# Side-chain swaps in an antibody Fv against a Bacillales ferredoxin-type protein

The target was a 2Fe-2S ferredoxin-type domain-containing protein from Bacillales.

Target sequence: MGKFNIHVQPDNRTIESKEGNSILDIASQNGVKIKVGCKGGGCGICKIQVLEGEVERGITSRSVLSLEEIEQGYALSCKAEPKSDVVITYNRK

Starting Fv, numbered sequentially along each chain: VH: EVKLLESGPGLVAPSESLSITCTISGFSSEDRIISWIRQPPGKGLEWLGVIYSDGKTYFNSLFKSRLSITRDNSKSQVFLEMDSLQTDDTAMYYCAKMQGKLYIAYWGQGTSVTVSS VL: EIVMTQSPKFMSTSIGDRVNITCKATQNVGNLLTWYQQKPGQSPQALIFLANYRKTGVPARFTGSGSGTDFTLTINNVKSEDLADYFCLQTYDDTLTFGSGTKLEIK

The two are predicted to dock like this:
């Protein structure tokens, strides 16, 4: 129920979501290394770009994730939960 | 699953106005950017305009003077209004949801509009 | 306004052939270029976005290349189901523009 596939473009991996877990949590549990700064969404280091599908972004400070960034498809992986199958990318550096 | 459905008048007399409703269903993200596109019979795609979640709009300059795009978030609806229709405004009209500002990801099935006296 | 010039307007090909469709922008659009396929009687569907990213479910015989102003959609090993109109779209500007389209016919 609420299980969706997360395809991670840089890793060419597909991992399955778990209800109540953020994309970052699922990625970490499956060996996908998205950069983590503060885990609370305050620093923006965990940014991903949602290329396909829908996410719920959660409560996020606009100082960390601007409306323009949301319009460009960005989300914070530490807060975001998929609401469909998704394809994401992130900066490995 | 996001779905879009256009509902329009079908037939419009010349010089009259067009009103089309786009109803969006399924789970929607916080960022619901909706474009309107039309396609005259046997011709290409013409982008008409876009409305962002905050109500900000942009229009194709060729149509800007005749277009209005508005939204009602409580009903998950977006509206296209076009004034002073002529026979060359006959087309299939689509509403479509964008994936951010990257591309148009979800298309409605379209509604056919014929302008004829 | 950014004008997208698409060529050819028509192409007739045989099953198994390789087809190239080009799109040229009047301004640099980075990689914000999408290719759409529209089969007869259907709404358009995205094939490739960000110039070269193949959308999930699109066959690998479709590839996109280019950046800036010059873009190409390549269809390798054309199949009968590839009979369609093809359009490019730039999303770099706040006002979006489609190319004029390419009708692909199968001999």
């Amino acid at each position: 129920m609420g299980k969706f596939n997360i395809h991670v473009q840089p890793d060419n991996r597909t991992i399955e979501s778990k209800e109540g877990n953020s994309i970052l949590d699922i990625a970490s549990q499956n060996g996908v290394k998205i950069k983590v700064g503060c885990k609370g969404g305050g620093c923006g280091i965990c940014k991903i770009q949602v290329l396909e599908g829908e996410v719920e972004r959660g409560i996020t400070s606009r100082s960390v994730l601007s409306l323009e960034e949301i319009e460009q498809g960005y989300a914070l992986s530490c807060k975001a939960e998929p609401k469909s199958d998704v394809v994401i990318t992130y900066n490995r550096k | 699953e996001v779905k879009l459905l256009e509902s329009g008048p079908g037939l419009v007399a010349p010089s009259e106005s067009l009103s089309i409703t786009c109803t969006i269903s399924g789970f929607s993200s916080e960022d619901r950017i909706i474009s309107w596109i039309r396609q005259p019979p046997g011709k290409g795609l013409e982008w008409l305009g876009v409305i962002y979640s905050d109500g900000k709009t942009y229009f194709n300059s060729l149509f800007k003077s005749r277009l209005s795009i508005t939204r009602d978030n409580s009903k998950s609806q977006v509206f296209l209004e076009m004034d002073s229709l002529q026979t060359d405004d006959t087309a299939m009209y689509y509403c479509a949801k964008m994936q951010g500002k990257l591309y148009i990801a979800y298309w409605g099935q379209g509604t056919s509009v014929t302008v004829s006296s | 306004e950014i004008v997208m010039t698409q060529s050819p307007k028509f192409m007739s090909t045989s099953i198994g052939d390789r087809v190239n469709i080009t799109c040229k922008a009047t301004q640099n659009v980075g990689n914000l270029l999408t290719w759409y396929q529209q089969k007869p009687g259907q709404s358009p569907q995205a094939l490739i976005f960000l110039a070269n990213y193949r959308k999930t479910g699109v066959p690998a015989r479709f590839t996109g290349s280019g950046s800036g102003t010059d873009f190409t959609l390549t269809i390798n090993n054309v199949k009968s189901e590839d009979l369609a109109d093809y359009f490019c779209l730039q999303t770099y500007d706040d006002t979006l523009t489609f190319g004029s389209g390419t009708k692909l016919e199968i001999k």

All structures, and all verdicts on whether a swap strengthened, weakened or preserved binding, came from computation rather than measurement.

## 1. Heavy E30->D

Heavy E30, in CDR-H1, packed against R57 in a target loop. With aspartate in its place, the modelled interface improved, and this mutant became the parent. Heavy D30 only grazed target R57 and I70, but hydrogen bonds formed from heavy S29 to target R57 and from heavy Y106 to target E54. The shorter side chain kept its charge and may have let other residues settle closer to the target.

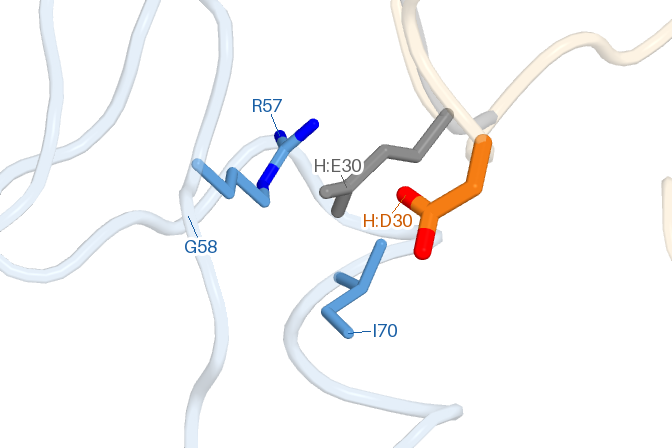
Heavy E30->D beside target R57, G58 and I70, with the old side chain in gray, the new one in orange and target residues in blue. Throughout, dashed lines are the polar contacts of just the one model drawn; the discussion ignores those that don't recur across predictions.

## 2. Light R54->Y

Light R54, in CDR-L2, had no stable contact with the target. The tyrosine mutant ranked lower than the parent. Its ring barely reached target E52, and heavy S29 lost its hydrogen bond to target R57. Removing a positive charge near an acidic surface may have been unfavorable, although the local contacts did not explain the result.

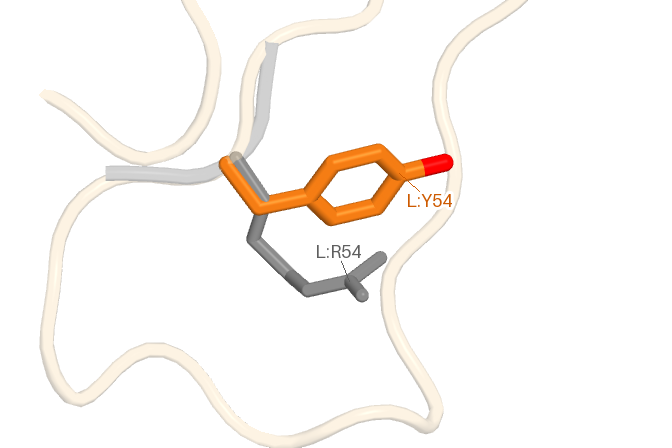
Light R54->Y, with no target residue near enough to be drawn.

## 3. Heavy K101->V

Heavy K101, in CDR-H3, formed a backbone-to-backbone hydrogen bond with E71 on a target helix. Predicted affinity was far lower with valine, and the complex could not be modelled reliably. Valine could in principle make the same backbone bond, so its branched shape may have distorted the loop, or the positive charge near target E71 may have been missed.

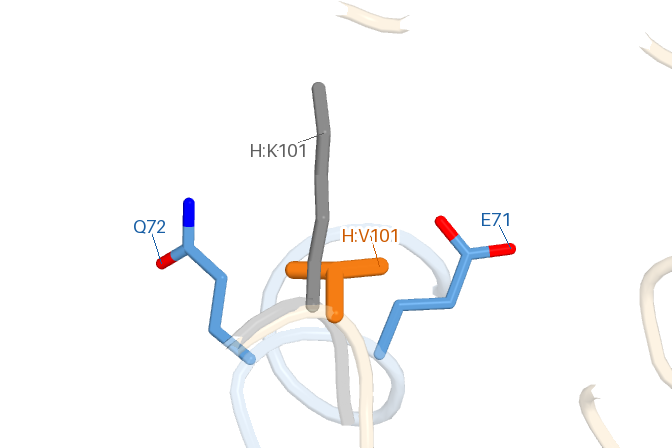
Heavy K101->V shown with target E71 and Q72.

## 4. Light Y53->P

Light Y53, in CDR-L2, rested against target Q9. Proline made the modelled interface deteriorate sharply and barely touched target Q9. Heavy K101 gained packing on target E71, but heavy S29 and D31 lost their polar contacts with target R57, and heavy Y106 its bond to target E54. Proline restricts the backbone and lacks an amide hydrogen, so it may have reshaped CDR-L2 and shifted the whole Fv.

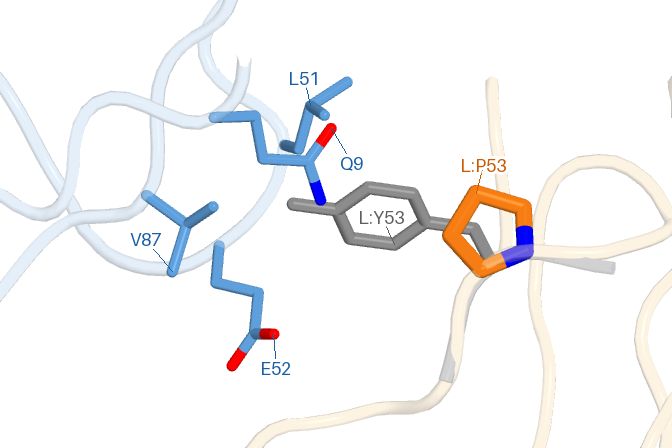
Light Y53->P among target Q9, L51, E52 and V87.

## 5. Heavy Q99->E

Heavy Q99, in CDR-H3, hydrogen-bonded to the backbone of target V50 and G53 and packed against target L51 and E52. The glutamate mutant ranked far lower and had no dependable binding orientation. Glutamate is almost the same shape as glutamine but cannot donate hydrogen bonds to backbone carbonyls. That loss, together with a new negative charge near target E52 and E54, was the likely cause.

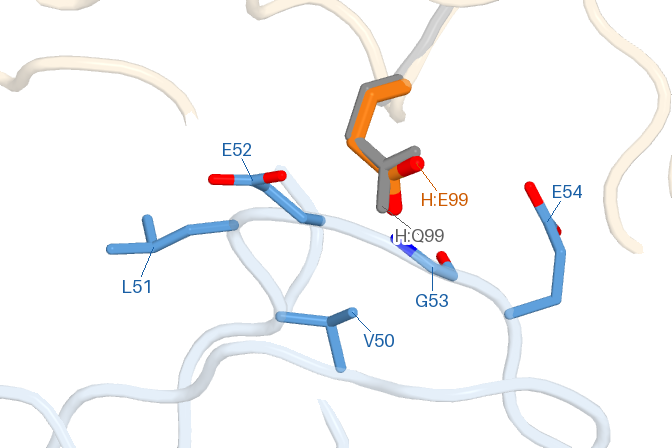
Heavy Q99->E against the target segment from V50 to E54.

## 6. Heavy D30->Y/Q99->V

Heavy D30 lay at the fringe of target R57 and I70, while heavy Q99 gripped the target backbone at V50 and G53. Swapping both gave much lower predicted affinity. Heavy Y30 packed on target L67, and heavy V99 only brushed target V50 and E71. Heavy S53 and G100 gained hydrogen bonds to target E71, whereas heavy K101 lost its own and heavy S29 released target R57. The swaps were not separated, but mutant 5 suggested that losing the glutamine amide was a major cost.

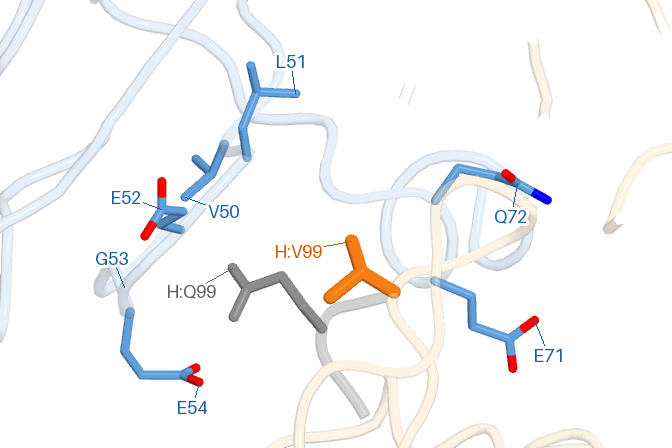
The heavy Q99->V swap with target V50 to E54, E71 and Q72.

## 7. Light Y53->M/R54->H

In CDR-L2, light Y53 packed on target Q9, and light R54 made no lasting contact. The modelled interface deteriorated in this double mutant. Light M53 packed on target L51 instead, and light H54 scarcely reached target E52. Heavy S29 and D31 lost their bonds to target R57, heavy Y106 lost its bond to target E54, and heavy D30 approached the like-charged target E56. Either swap could have been responsible, though the arginine had also been removed in mutant 2.

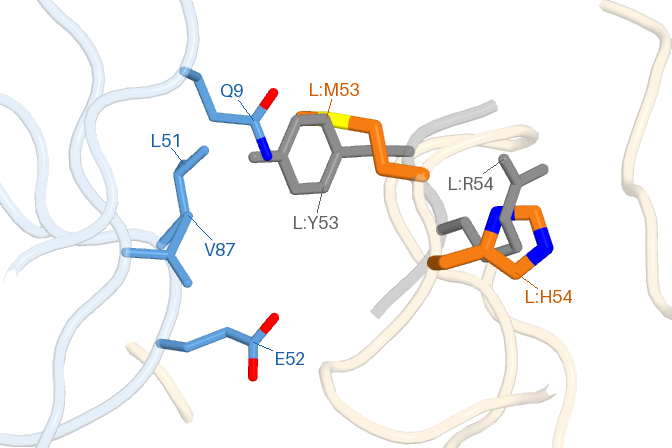
Light Y53->M/R54->H with target Q9, L51, E52 and V87.

## 8. Heavy D31->L/D54->P

Heavy D31, in CDR-H1, formed a salt bridge with target R57 and packed on target I70, but sat near the like-charged target E54. Heavy D54, in CDR-H2, was similarly close to target E71. Predicted affinity was essentially unchanged, and the parent was kept. Heavy L31 still packed on target I70, heavy P54 met target L67, and the bond from heavy S29 to target R57 disappeared. Relief of charge repulsion may have offset the lost polar contacts.

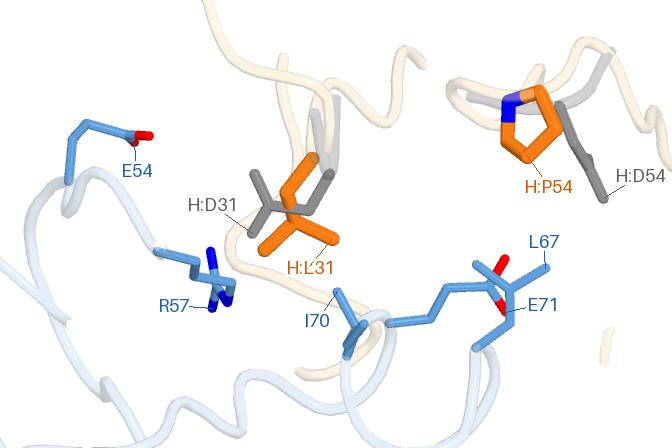
Heavy D31->L/D54->P with target E54, R57, L67, I70 and E71.

## 9. Heavy G100->S

Heavy G100, in CDR-H3, made only glancing contact with target E71, Q72 and G73. The serine mutant ranked higher and became the parent. Heavy S100 packed on target Q72 and heavy K101 gained packing on target E71, although hydrogen bonds from heavy S29 to target R57 and from heavy Q99 to target V50 were lost. A small side chain probably filled spare room at the end of the target helix and may also have steadied the loop.

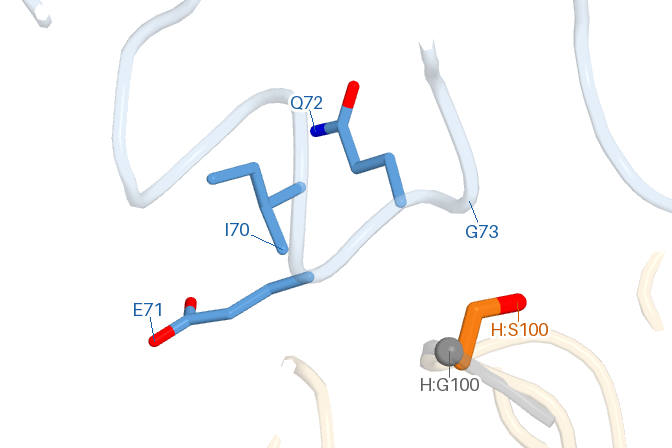
Heavy G100->S next to target I70, E71, Q72 and G73.

## 10. Heavy S53->V/S100->I

Heavy S53, in CDR-H2, lightly touched target L67, and heavy S100 packed on target Q72. With both made hydrophobic, the modelled interface deteriorated greatly. Heavy V53 had no stable contact, while heavy I100 pressed on target Q72 and G73. Light Y53 gained a hydrogen bond to target E52, but heavy F27 lost its packing on target V55, E56 and K83. Isoleucine may have overfilled the space that suited serine, though an effect of the valine could not be excluded.

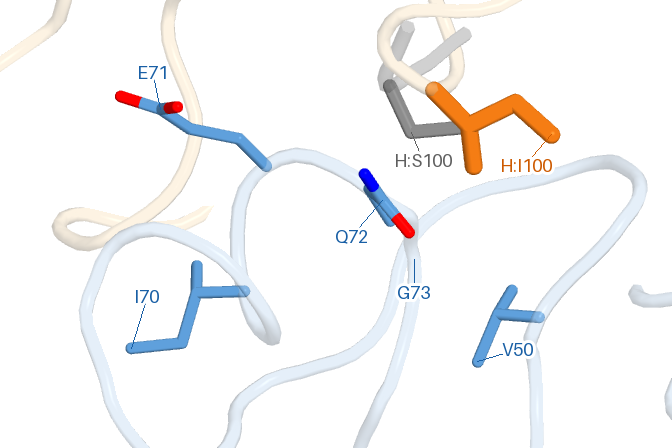
The heavy S100->I swap with target V50 and I70 to G73.

## 11. Heavy K56->R/light Y53->N

Heavy K56, in CDR-H2, formed a salt bridge with target E71, and light Y53 packed against target Q9. Predicted affinity was higher for this mutant, which became the parent. Heavy R56 kept the salt bridge, light N53 hydrogen-bonded to target Q9, and heavy F27 lost contact with target V55. Arginine can engage a carboxylate over a broader face than lysine, and the asparagine amide complements that of glutamine. Either or both may have produced the gain.

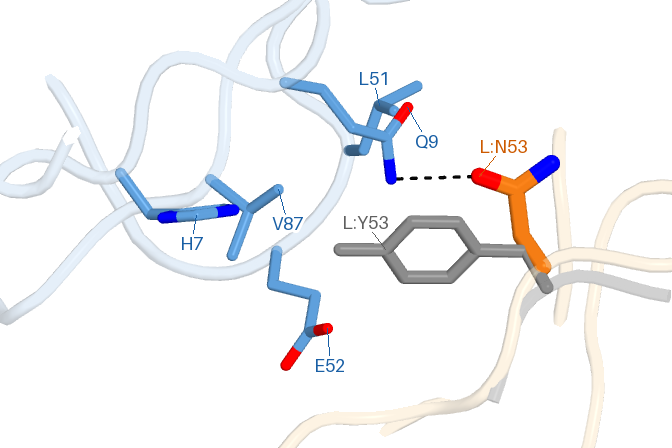
The light Y53->N swap with target H7, Q9, L51, E52 and V87.

## 12. Heavy F27->Y

Heavy F27, in CDR-H1, lay against target E54 and K83. The tyrosine mutant ranked about level with the parent and was not adopted. Heavy Y27 kept that packing and also reached target E56. The ring appeared to do the work, since the added hydroxyl found no hydrogen-bond partner on the target.

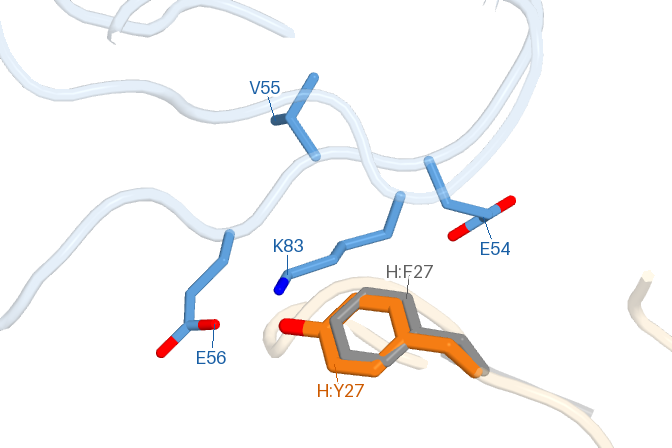
Heavy F27->Y with target E54, V55, E56 and K83.

## 13. Heavy D31->W

Heavy D31 still paired with target R57 while lying near the like-charged target E54. Tryptophan left predicted affinity about where it was, so the parent stayed. Heavy W31 made no consistent contact. Heavy S28 picked up packing on target K83, and heavy D30 replaced heavy F27 against target E54. As in mutant 8, the salt bridge seemed dispensable, perhaps because a repulsion was removed along with it.

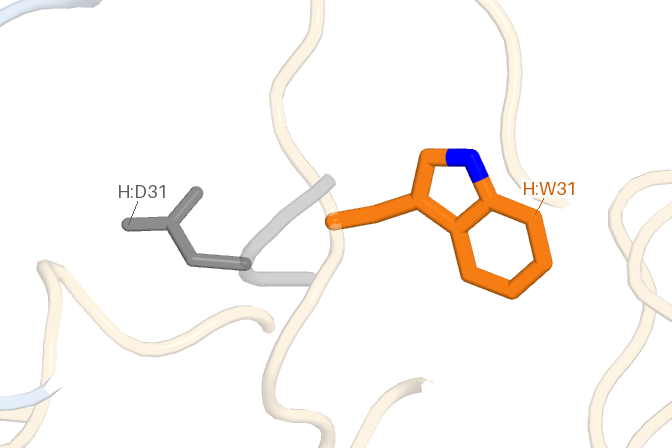
Heavy D31->W, with the old binder laid onto the new pose and no target residue near enough to be drawn.

## 14. Heavy Q99->T/light T56->K

Heavy Q99 packed on target L51 and E52 and bonded to the backbone of target G53. Light T56, in CDR-L2, hydrogen-bonded to target E52 through both backbone and side chain. The double mutant ranked far lower, and its placement on the target was uncertain. Threonine was probably too short to replace the glutamine, in line with the earlier swaps there. Lysine offered a complementary charge but removed a bonding hydroxyl, and its own effect remained unknown.

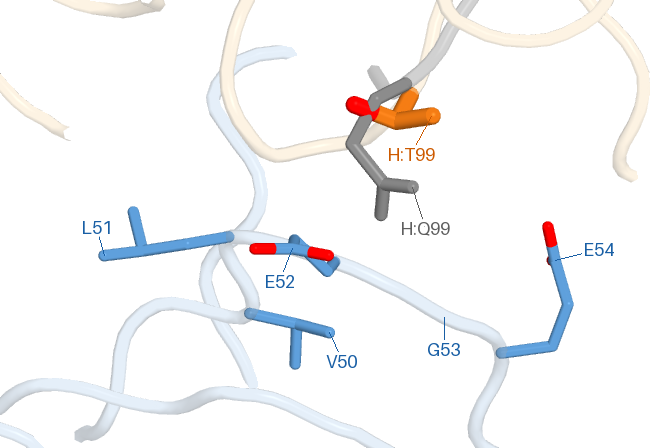
The heavy Q99->T swap, with the mutant laid onto the parent's pose, beside target V50 to E54.

## 15. Light F49->W

Light F49, a framework residue just before CDR-L2, packed on L51 and E52 of a target strand. Predicted affinity was far lower with tryptophan. Light W49 nevertheless kept that packing and added a hydrogen bond to target E52, so the contacts did not account for the drop. The larger ring may have strained a closely fitted site.

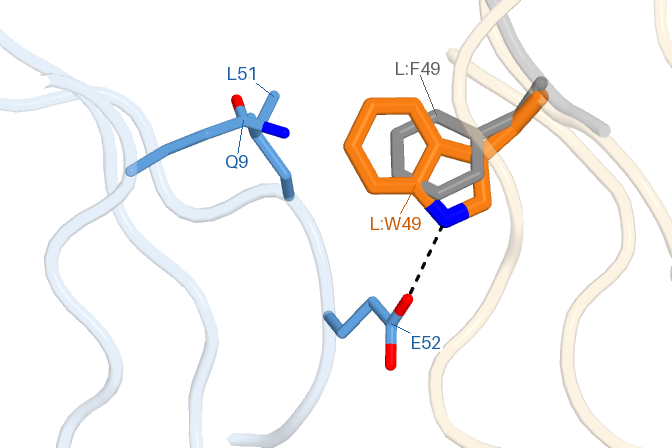
Light F49->W with target Q9, L51 and E52.

## 16. Light T95->P

Light T95, in CDR-L3, had no steady contact with the target. The modelled interface deteriorated with proline, which also stayed clear of the target. Heavy L102 replaced heavy S100 against target Q72, heavy F27 left target E54, and light K55 lost its salt bridge to target E52. The effect was presumably indirect, perhaps through a change in how CDR-L3 supported the neighboring loops.

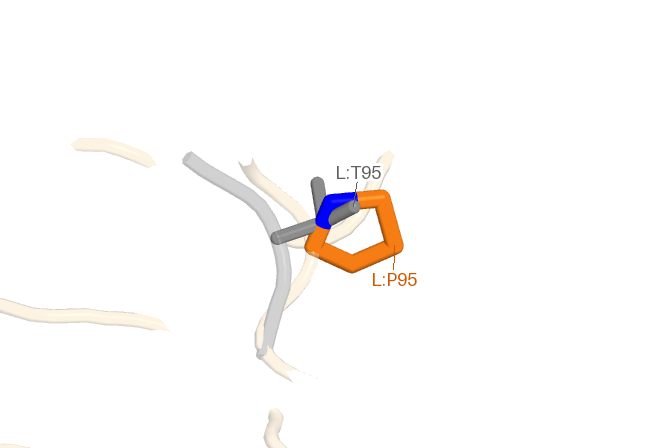
Light T95->P, with no target residue within drawing range.

## Final design and target preferences

Mutant 11 was the best design, carrying heavy E30->D/K56->R/G100->S and light Y53->N. It ranked far higher than the starting Fv, and its interface was predicted with confidence.

Final sequence: VH: EVKLLESGPGLVAPSESLSITCTISGFSSDDRIISWIRQPPGKGLEWLGVIYSDGRTYFNSLFKSRLSITRDNSKSQVFLEMDSLQTDDTAMYYCAKMQSKLYIAYWGQGTSVTVSS VL: EIVMTQSPKFMSTSIGDRVNITCKATQNVGNLLTWYQQKPGQSPQALIFLANNRKTGVPARFTGSGSGTDFTLTINNVKSEDLADYFCLQTYDDTLTFGSGTKLEIK

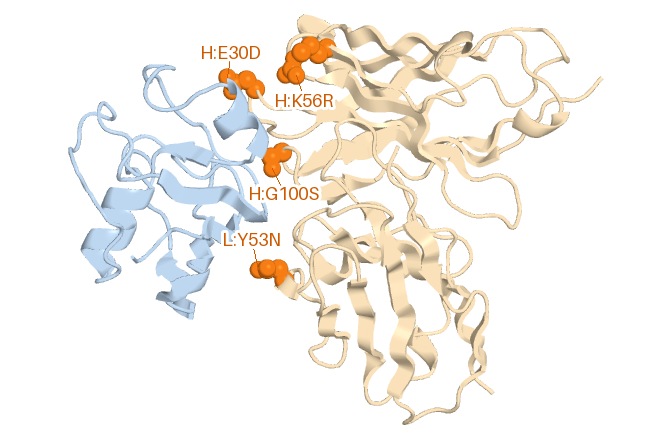
The final complex, with the target in pale blue, the binder in pale orange and side chains that differ from the start as orange spheres.

The predictions favored a binder that engaged two acidic patches. At target L51 to E54, heavy Q99 supplied a long, neutral amide that bonded to the backbone, and every mutant lacking it ranked far lower. Heavy Y103 also bonded to the target backbone there, and light F49 provided a ring of suitable size. Heavy K97 paired with target E54, while light K55 and T56 offered a positive charge and hydrogen bonds to target E52, although none of these was swapped alone.

At target E71 and Q72, the favored arrangement was a basic residue at heavy 56, aromatic packing from heavy Y52, lysine at heavy 101 and a small serine at heavy 100. Toward the edges, asparagine at light 53 suited target Q9, aspartate was preferred to glutamate at heavy 30, and either phenylalanine or tyrosine served at heavy 27. Heavy 31 tolerated very different side chains.

The predictions argued against an acidic or short side chain at heavy 99, valine at heavy 101, tryptophan at light 49, proline at light 53 or 95, replacement of light R54 and, less certainly, bulk at heavy 100. Modest swaps that preserved charge and the backbone hydrogen bonds to target L51, G53 and E71 fared best.